A tyrosine sits on a loop of the target, a response regulator receiver domain-containing protein from Cytophagales, flanked by serine, alanine and leucine. Nearby lie a lysine-bearing loop and a partly hydrophobic helix. Facing this site is a 67-residue minibinder, which makes most of its contacts through the second of its two helices. All structures and outcomes here are computed predictions, and none is an experimental measurement.

Target sequence: MKKKVLYVEDDAINALVMKKLLGTHYDVSHTPDGETCLALLATEPFDMILMDINLGHGQMNGVEILHAIKNNPTTAGITVIAVTSYALPEDEQRFLQEGFSDYLAKPVDRKLLLDTLHQYLG

Starting binder: SRERRIYKRMLRIAKRKLKRYKRQLKRLKRRRKRGDGSREWRREFVIVKRKIKERKAQIKFLEKLIQ

The first candidate, Ile47Phe with Lys51Glu, is predicted to outperform the starting binder. Phe47 keeps isoleucine's contact with the target's loop tyrosine, Tyr86, and also reaches target Ser85. Glu51 hydrogen-bonds to that serine, which lysine only rested against. Either change could explain the gain, and both enter the parent sequence, the best design so far, on which each candidate is built.

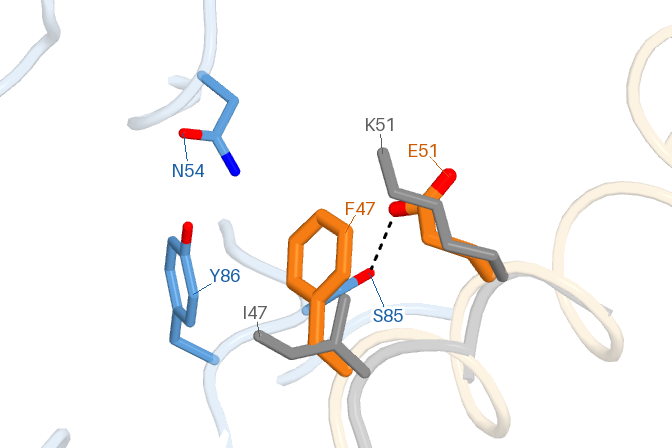
Ile47Phe and Lys51Glu beside target Ser85 and Tyr86, with old side chains gray, new ones orange and target residues blue. Here and below, any dashes link polar atoms that lie close in one sampled model; the text follows the consensus of the predictions, so the two can differ.

With Arg39Ala, Arg42His, Arg50Lys and Glu54Ser, predicted affinity worsens sharply. Binder positions 39 and 42 lose their salt bridges to target Glu90, Lys50 lacks arginine's hydrogen bond to the backbone of target Lys106, and the short Ser54 gives up one to target Asn14. These polar losses probably add up.

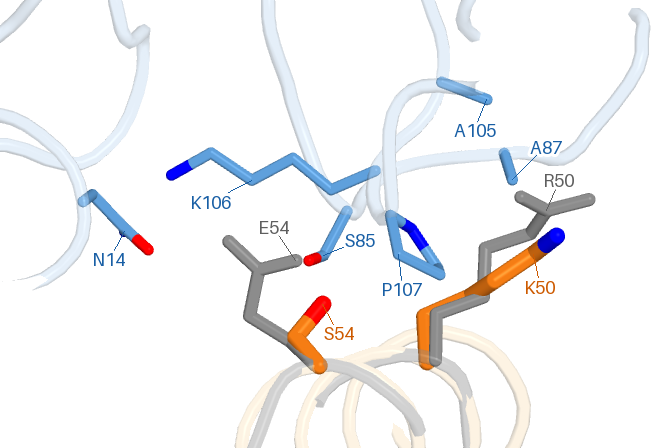
Arg50Lys and Glu54Ser near target Asn14, Ser85 and Lys106.

Against the parent sequence, Arg43Gln with Val46Ser ranks about equally for predicted binding. Gln43 swaps a salt bridge with target Asp91 for a hydrogen bond and removes a positive charge near target Arg94, effects that may cancel. Ser46 keeps valine's contact with target Leu88 but loses neighboring Ala87. Neither change is kept here.

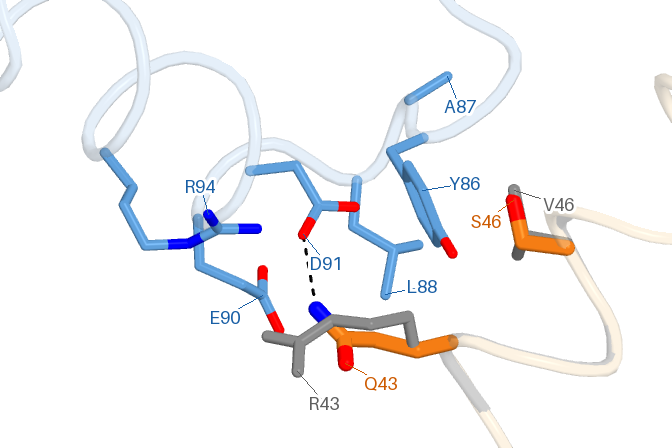
Arg43Gln and Val46Ser near target Leu88, Asp91 and Arg94.

Put Val46Ile and Phe61Leu into the binder, and modelled affinity falls steeply. The Phe61 ring lies against target Leu16, Val17 and Lys20, whereas leucine only grazes Val17. Ile46, despite its extra carbon, loses target Ala87. Poorer hydrophobic packing is a likely cause.

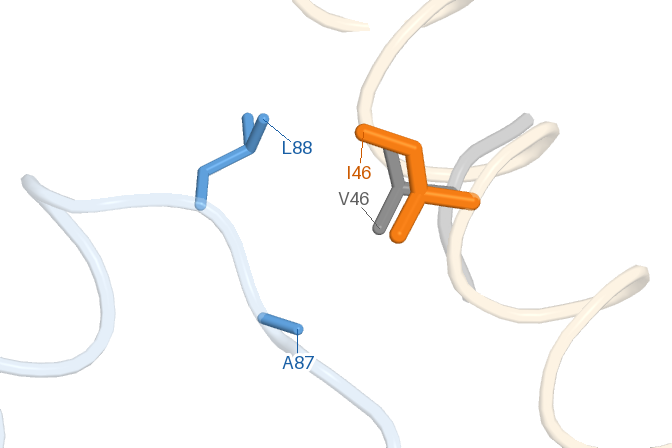
Val46Ile beside target Ala87 and Leu88.

The combination of Arg43Gln, Arg50Asn, Ala57Phe and Gln58Asn is predicted to outperform the parent sequence. Phe57 reaches target Val17, adding hydrophobic contact where alanine had no lasting partner. Asn50 hydrogen-bonds to the target backbone at Ser85 instead of Lys106, and Gln43 again bonds to target Asp91 without placing a like charge by Arg94. Asn58 keeps a hydrogen bond to target Asn14 but loses the one to Asp11. The credit cannot be divided, and all four changes carry forward.

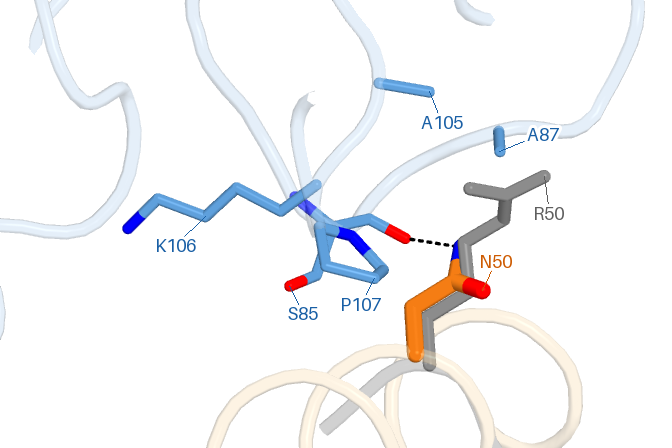
Arg50Asn near target Ser85, Ala87 and Lys106.

With Arg42His, Glu54Met, Arg55Phe and Leu62Ala, predicted affinity is roughly maintained. Binder Glu54 and Arg55 both hydrogen-bond to target Asn14, and Glu54 forms a salt bridge with target Lys106. In their place, Met54 rests on those two residues and Phe55 on target Asp11 and Asn14, so packing may compensate for the polar bonds. The parent sequence stays.

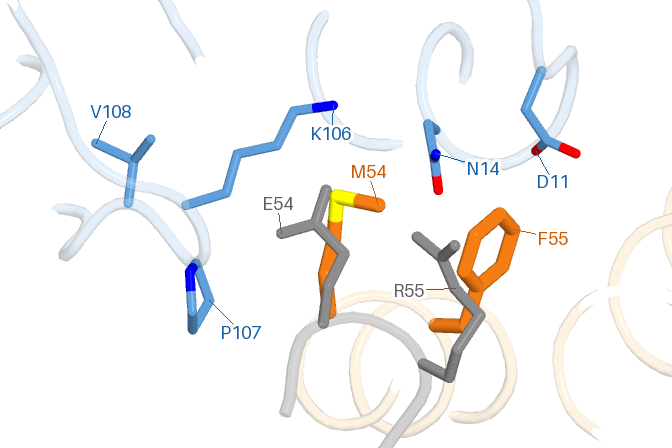
Glu54Met and Arg55Phe near target Asp11, Asn14 and Lys106.

The candidate carrying Lys29Ile and Val46Thr ranks about level with the parent sequence for computed binding, and is not adopted. Position 29, on the binder's first helix, has no steady target contact either way. Threonine, shaped much like valine, preserves the contact with target Ala87.

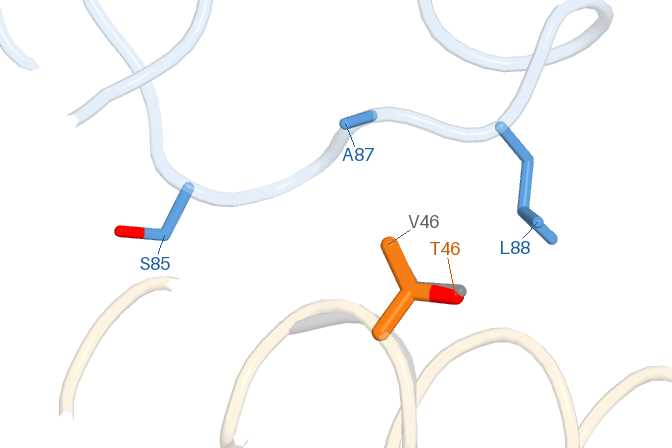
Val46Thr beside target Ser85, Ala87 and Leu88.

When you introduce Phe47Tyr and Glu54Lys, expected affinity falls. Tyr47 gains a hydrogen bond to target Asn54. The binder's Lys54, however, loses the bond to target Asn14 and sets a positive charge beside target Lys106, where glutamate offered a salt bridge. That reversal plausibly outweighs the gain.

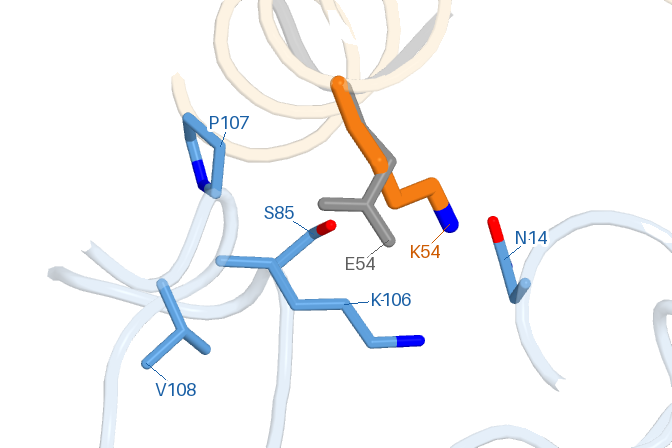
Glu54Lys near target Asn14 and Lys106.

Ala14Phe with Asn50Tyr is predicted to underperform the parent sequence by a wide margin. Phe14 extends from the binder's first helix onto target Asp11 and Ile13, but Tyr50 loses asparagine's bond to the backbone of target Ser85. Binder Gln43 also parts from target Tyr86 and Asp91, suggesting that the added bulk shifts how the binder sits.

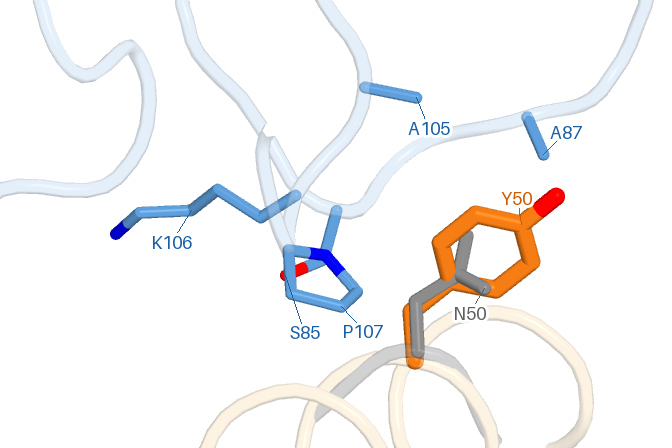
Asn50Tyr near target Ser85 and Lys106.

With Lys17Val, Phe47Glu, Glu54Ile and Phe61Tyr, computed affinity worsens. Uncharged Val17 and Ile54 forfeit salt bridges to target Asp11 and Lys106, respectively. Glu47 touches only target Tyr86, where the ring also covered Asn54 and Ser85. Tyr61 keeps phenylalanine's partners, so the contacts point toward the other changes.

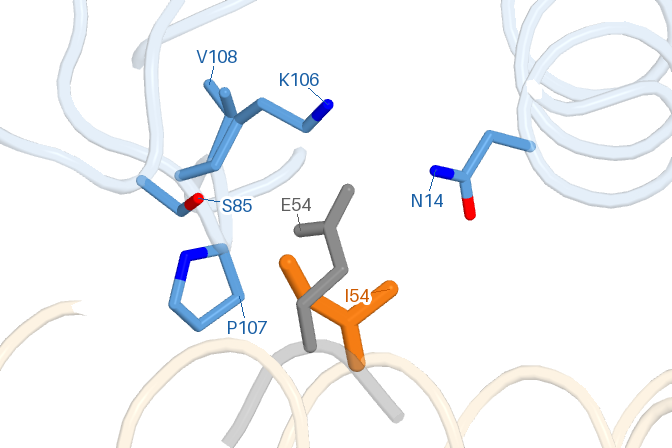
Glu54Ile near target Asn14, Lys106 and Pro107.

Compared with the parent sequence, Arg42Val with Glu54His ranks lower for predicted binding. Val42 still meets target Leu88, and His54 still hydrogen-bonds to target Asn14. The cost may lie in the missing salt bridge to target Lys106, or in binder Arg55 losing its own bond to Asn14.

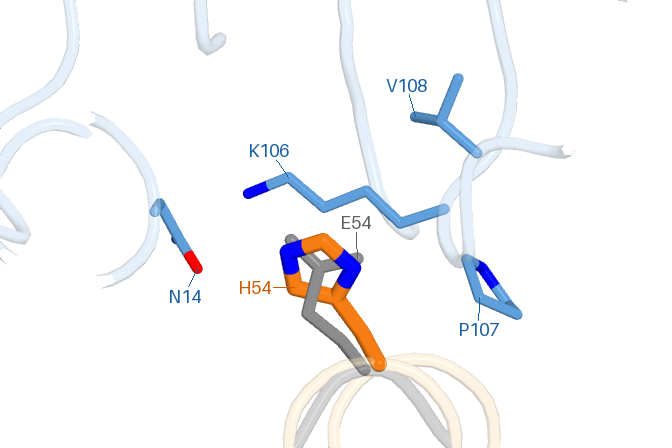
Glu54His near target Asn14, Lys106 and Pro107.

Put Arg42Lys and Arg55Pro into the binder, and predicted affinity drops sharply. Lys42 leaves target Leu88, and Pro55 cannot supply arginine's hydrogen bond to target Asn14. Proline also tends to distort helices, which could explain why binder Gln43 and Val46 lose contacts several turns away.

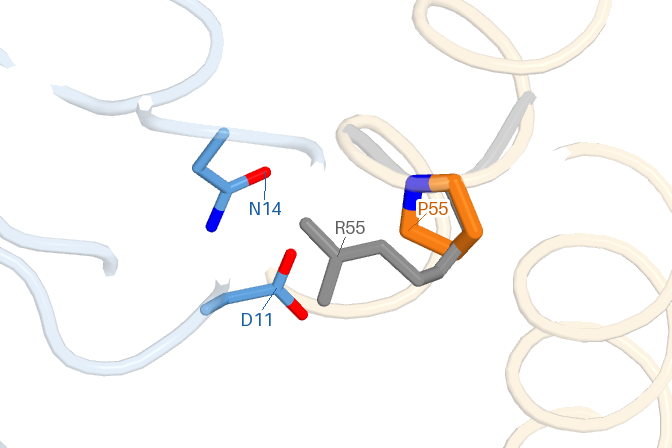
Arg55Pro near target Asp11 and Asn14.

Ala14Met with Phe61Met is modelled to fall far short of the parent sequence. Met14 settles against target Ile13, which alanine only brushed, while Met61 keeps target Val17 but loses Lys20. A flexible chain may be a poor substitute for a flat ring, though added bulk at binder position 14 could also matter.

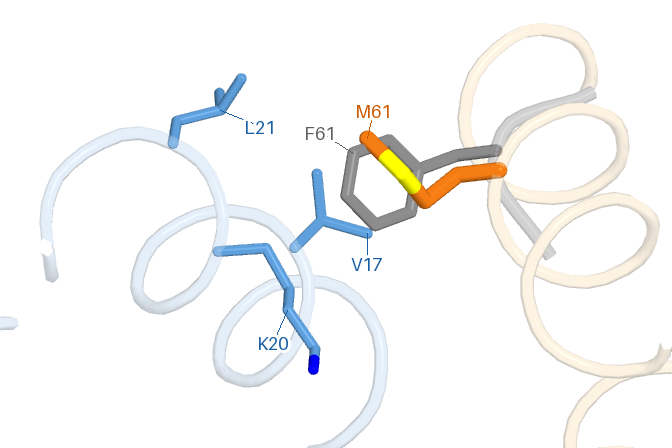
Phe61Met beside target Val17, Lys20 and Leu21.

With Arg39Gln and Gln43Asp, expected affinity worsens. Binder position 39 only skims the target before and after. Asp43 loses glutamine's contact with target Tyr86 and replaces the hydrogen bond to target Asp91 with a nearby like charge, making it the likelier cause.

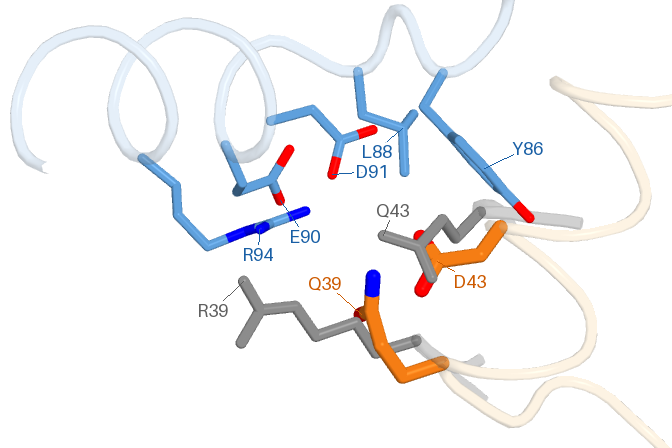
Gln43Asp and Arg39Gln near target Tyr86, Glu90 and Asp91.

The Glu51Asp and Glu54Lys candidate ranks far below the parent sequence for predicted binding. Lys54 again faces the positive charge of target Lys106, and Asp51, one carbon shorter than glutamate, loses the hydrogen bond to target Ser85. The drop exceeds that of the earlier Lys54 candidate, hinting that reach matters at position 51, although that candidate also carried Tyr47.

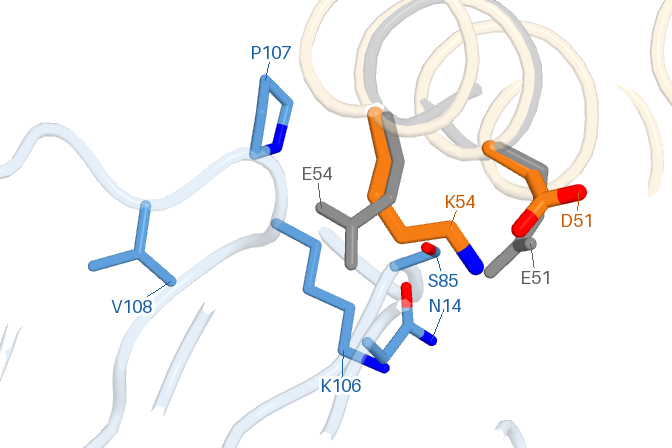
Glu54Lys and Glu51Asp near target Asn14, Ser85 and Lys106.

When you combine Arg39Gln, Val46Arg, Asn50Leu and Phe61Tyr, modelled affinity falls steeply. Arg46 trades target Ala87 for contacts that include a salt bridge to target Asp91, while binder Gln43 loses its bond to that aspartate. Leucine's side chain at position 50 cannot hydrogen-bond to the backbone of target Ser85. Tyr61 adds contact with target Leu21, but the gains apparently do not cover the losses.

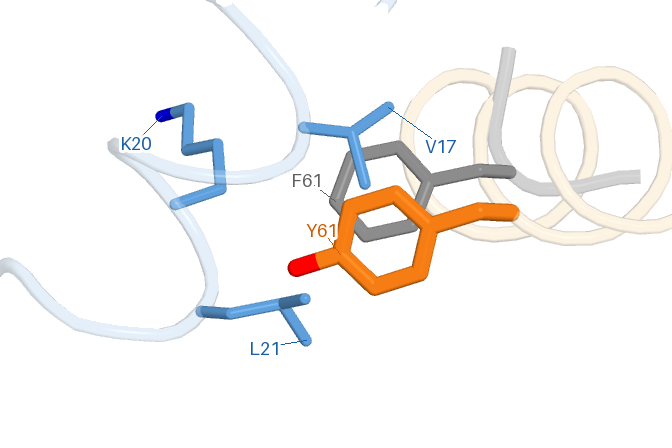
Phe61Tyr beside target Val17, Lys20 and Leu21.

Arg55Phe with Phe61Trp is predicted to underperform the parent sequence badly. Phe55 exchanges the bond to target Asn14 for contact with Asp11 and Ile13, and Trp61 spreads onto target Leu16. Meanwhile, binder Phe57 loses target Val17 and binder Glu54 its bond to Asn14. Since Phe55 appeared earlier in a neutral candidate, suspicion falls on the larger ring at 61, though neither change is isolated.

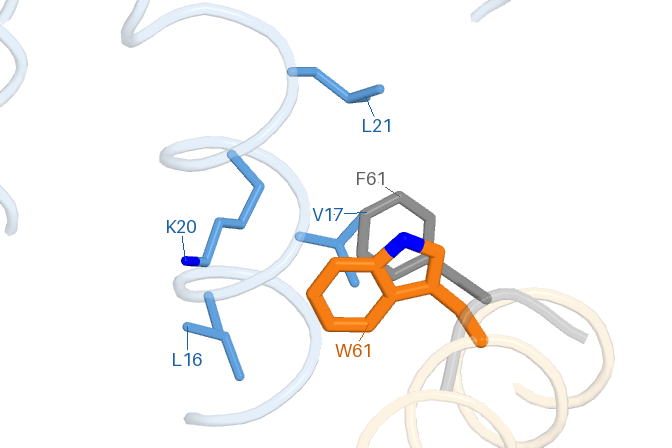
Phe61Trp beside target Leu16, Val17 and Lys20.

The best design overall carries Arg43Gln, Ile47Phe, Arg50Asn, Lys51Glu, Ala57Phe and Gln58Asn. It is predicted to bind far better than the start, and its interface is modelled with confidence.

Final binder: SRERRIYKRMLRIAKRKLKRYKRQLKRLKRRRKRGDGSREWRQEFVFVKNEIKERKFNIKFLEKLIQ

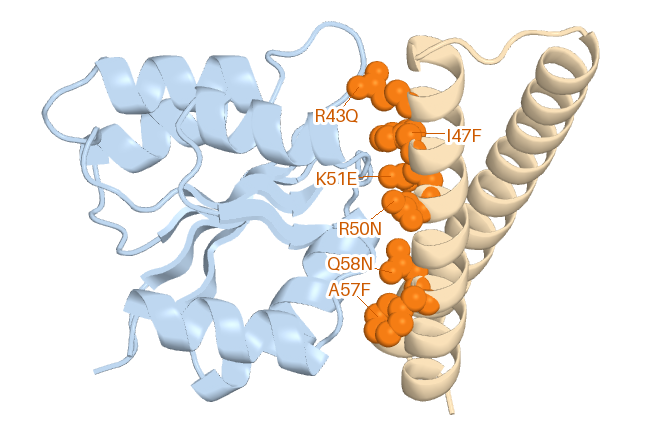
The final complex, with the target pale blue, the binder pale orange and side chains that differ from the start as orange spheres.

The predictions favor a binder helix with aromatic packing on either side of a polar center. Phe47 covers the target's Tyr86 loop, while Phe57 and Phe61 meet target Val17. Between them, Asn50 and Glu51 hydrogen-bond to target Ser85, and Glu54, Arg55 and Asn58 to target Asn14, with Glu54 also pairing with target Lys106. Met54 and Phe55 are tolerated together in one candidate, so that center has some latitude. Neutral Gln43 suits the mixed charges of target Asp91 and Arg94, and binder position 46 accepts a compact valine or threonine.

Because changes come in groups, the warnings are inferences. The predictions disfavor like charges, as with binder Asp43 or Lys54, along with proline at 55, a shorter acid at 51, bulk at 14, and lysine, leucine or tyrosine at 50. They also favor keeping Phe61, since every candidate that replaces it, whether with a smaller or a larger side chain, is predicted to bind less well.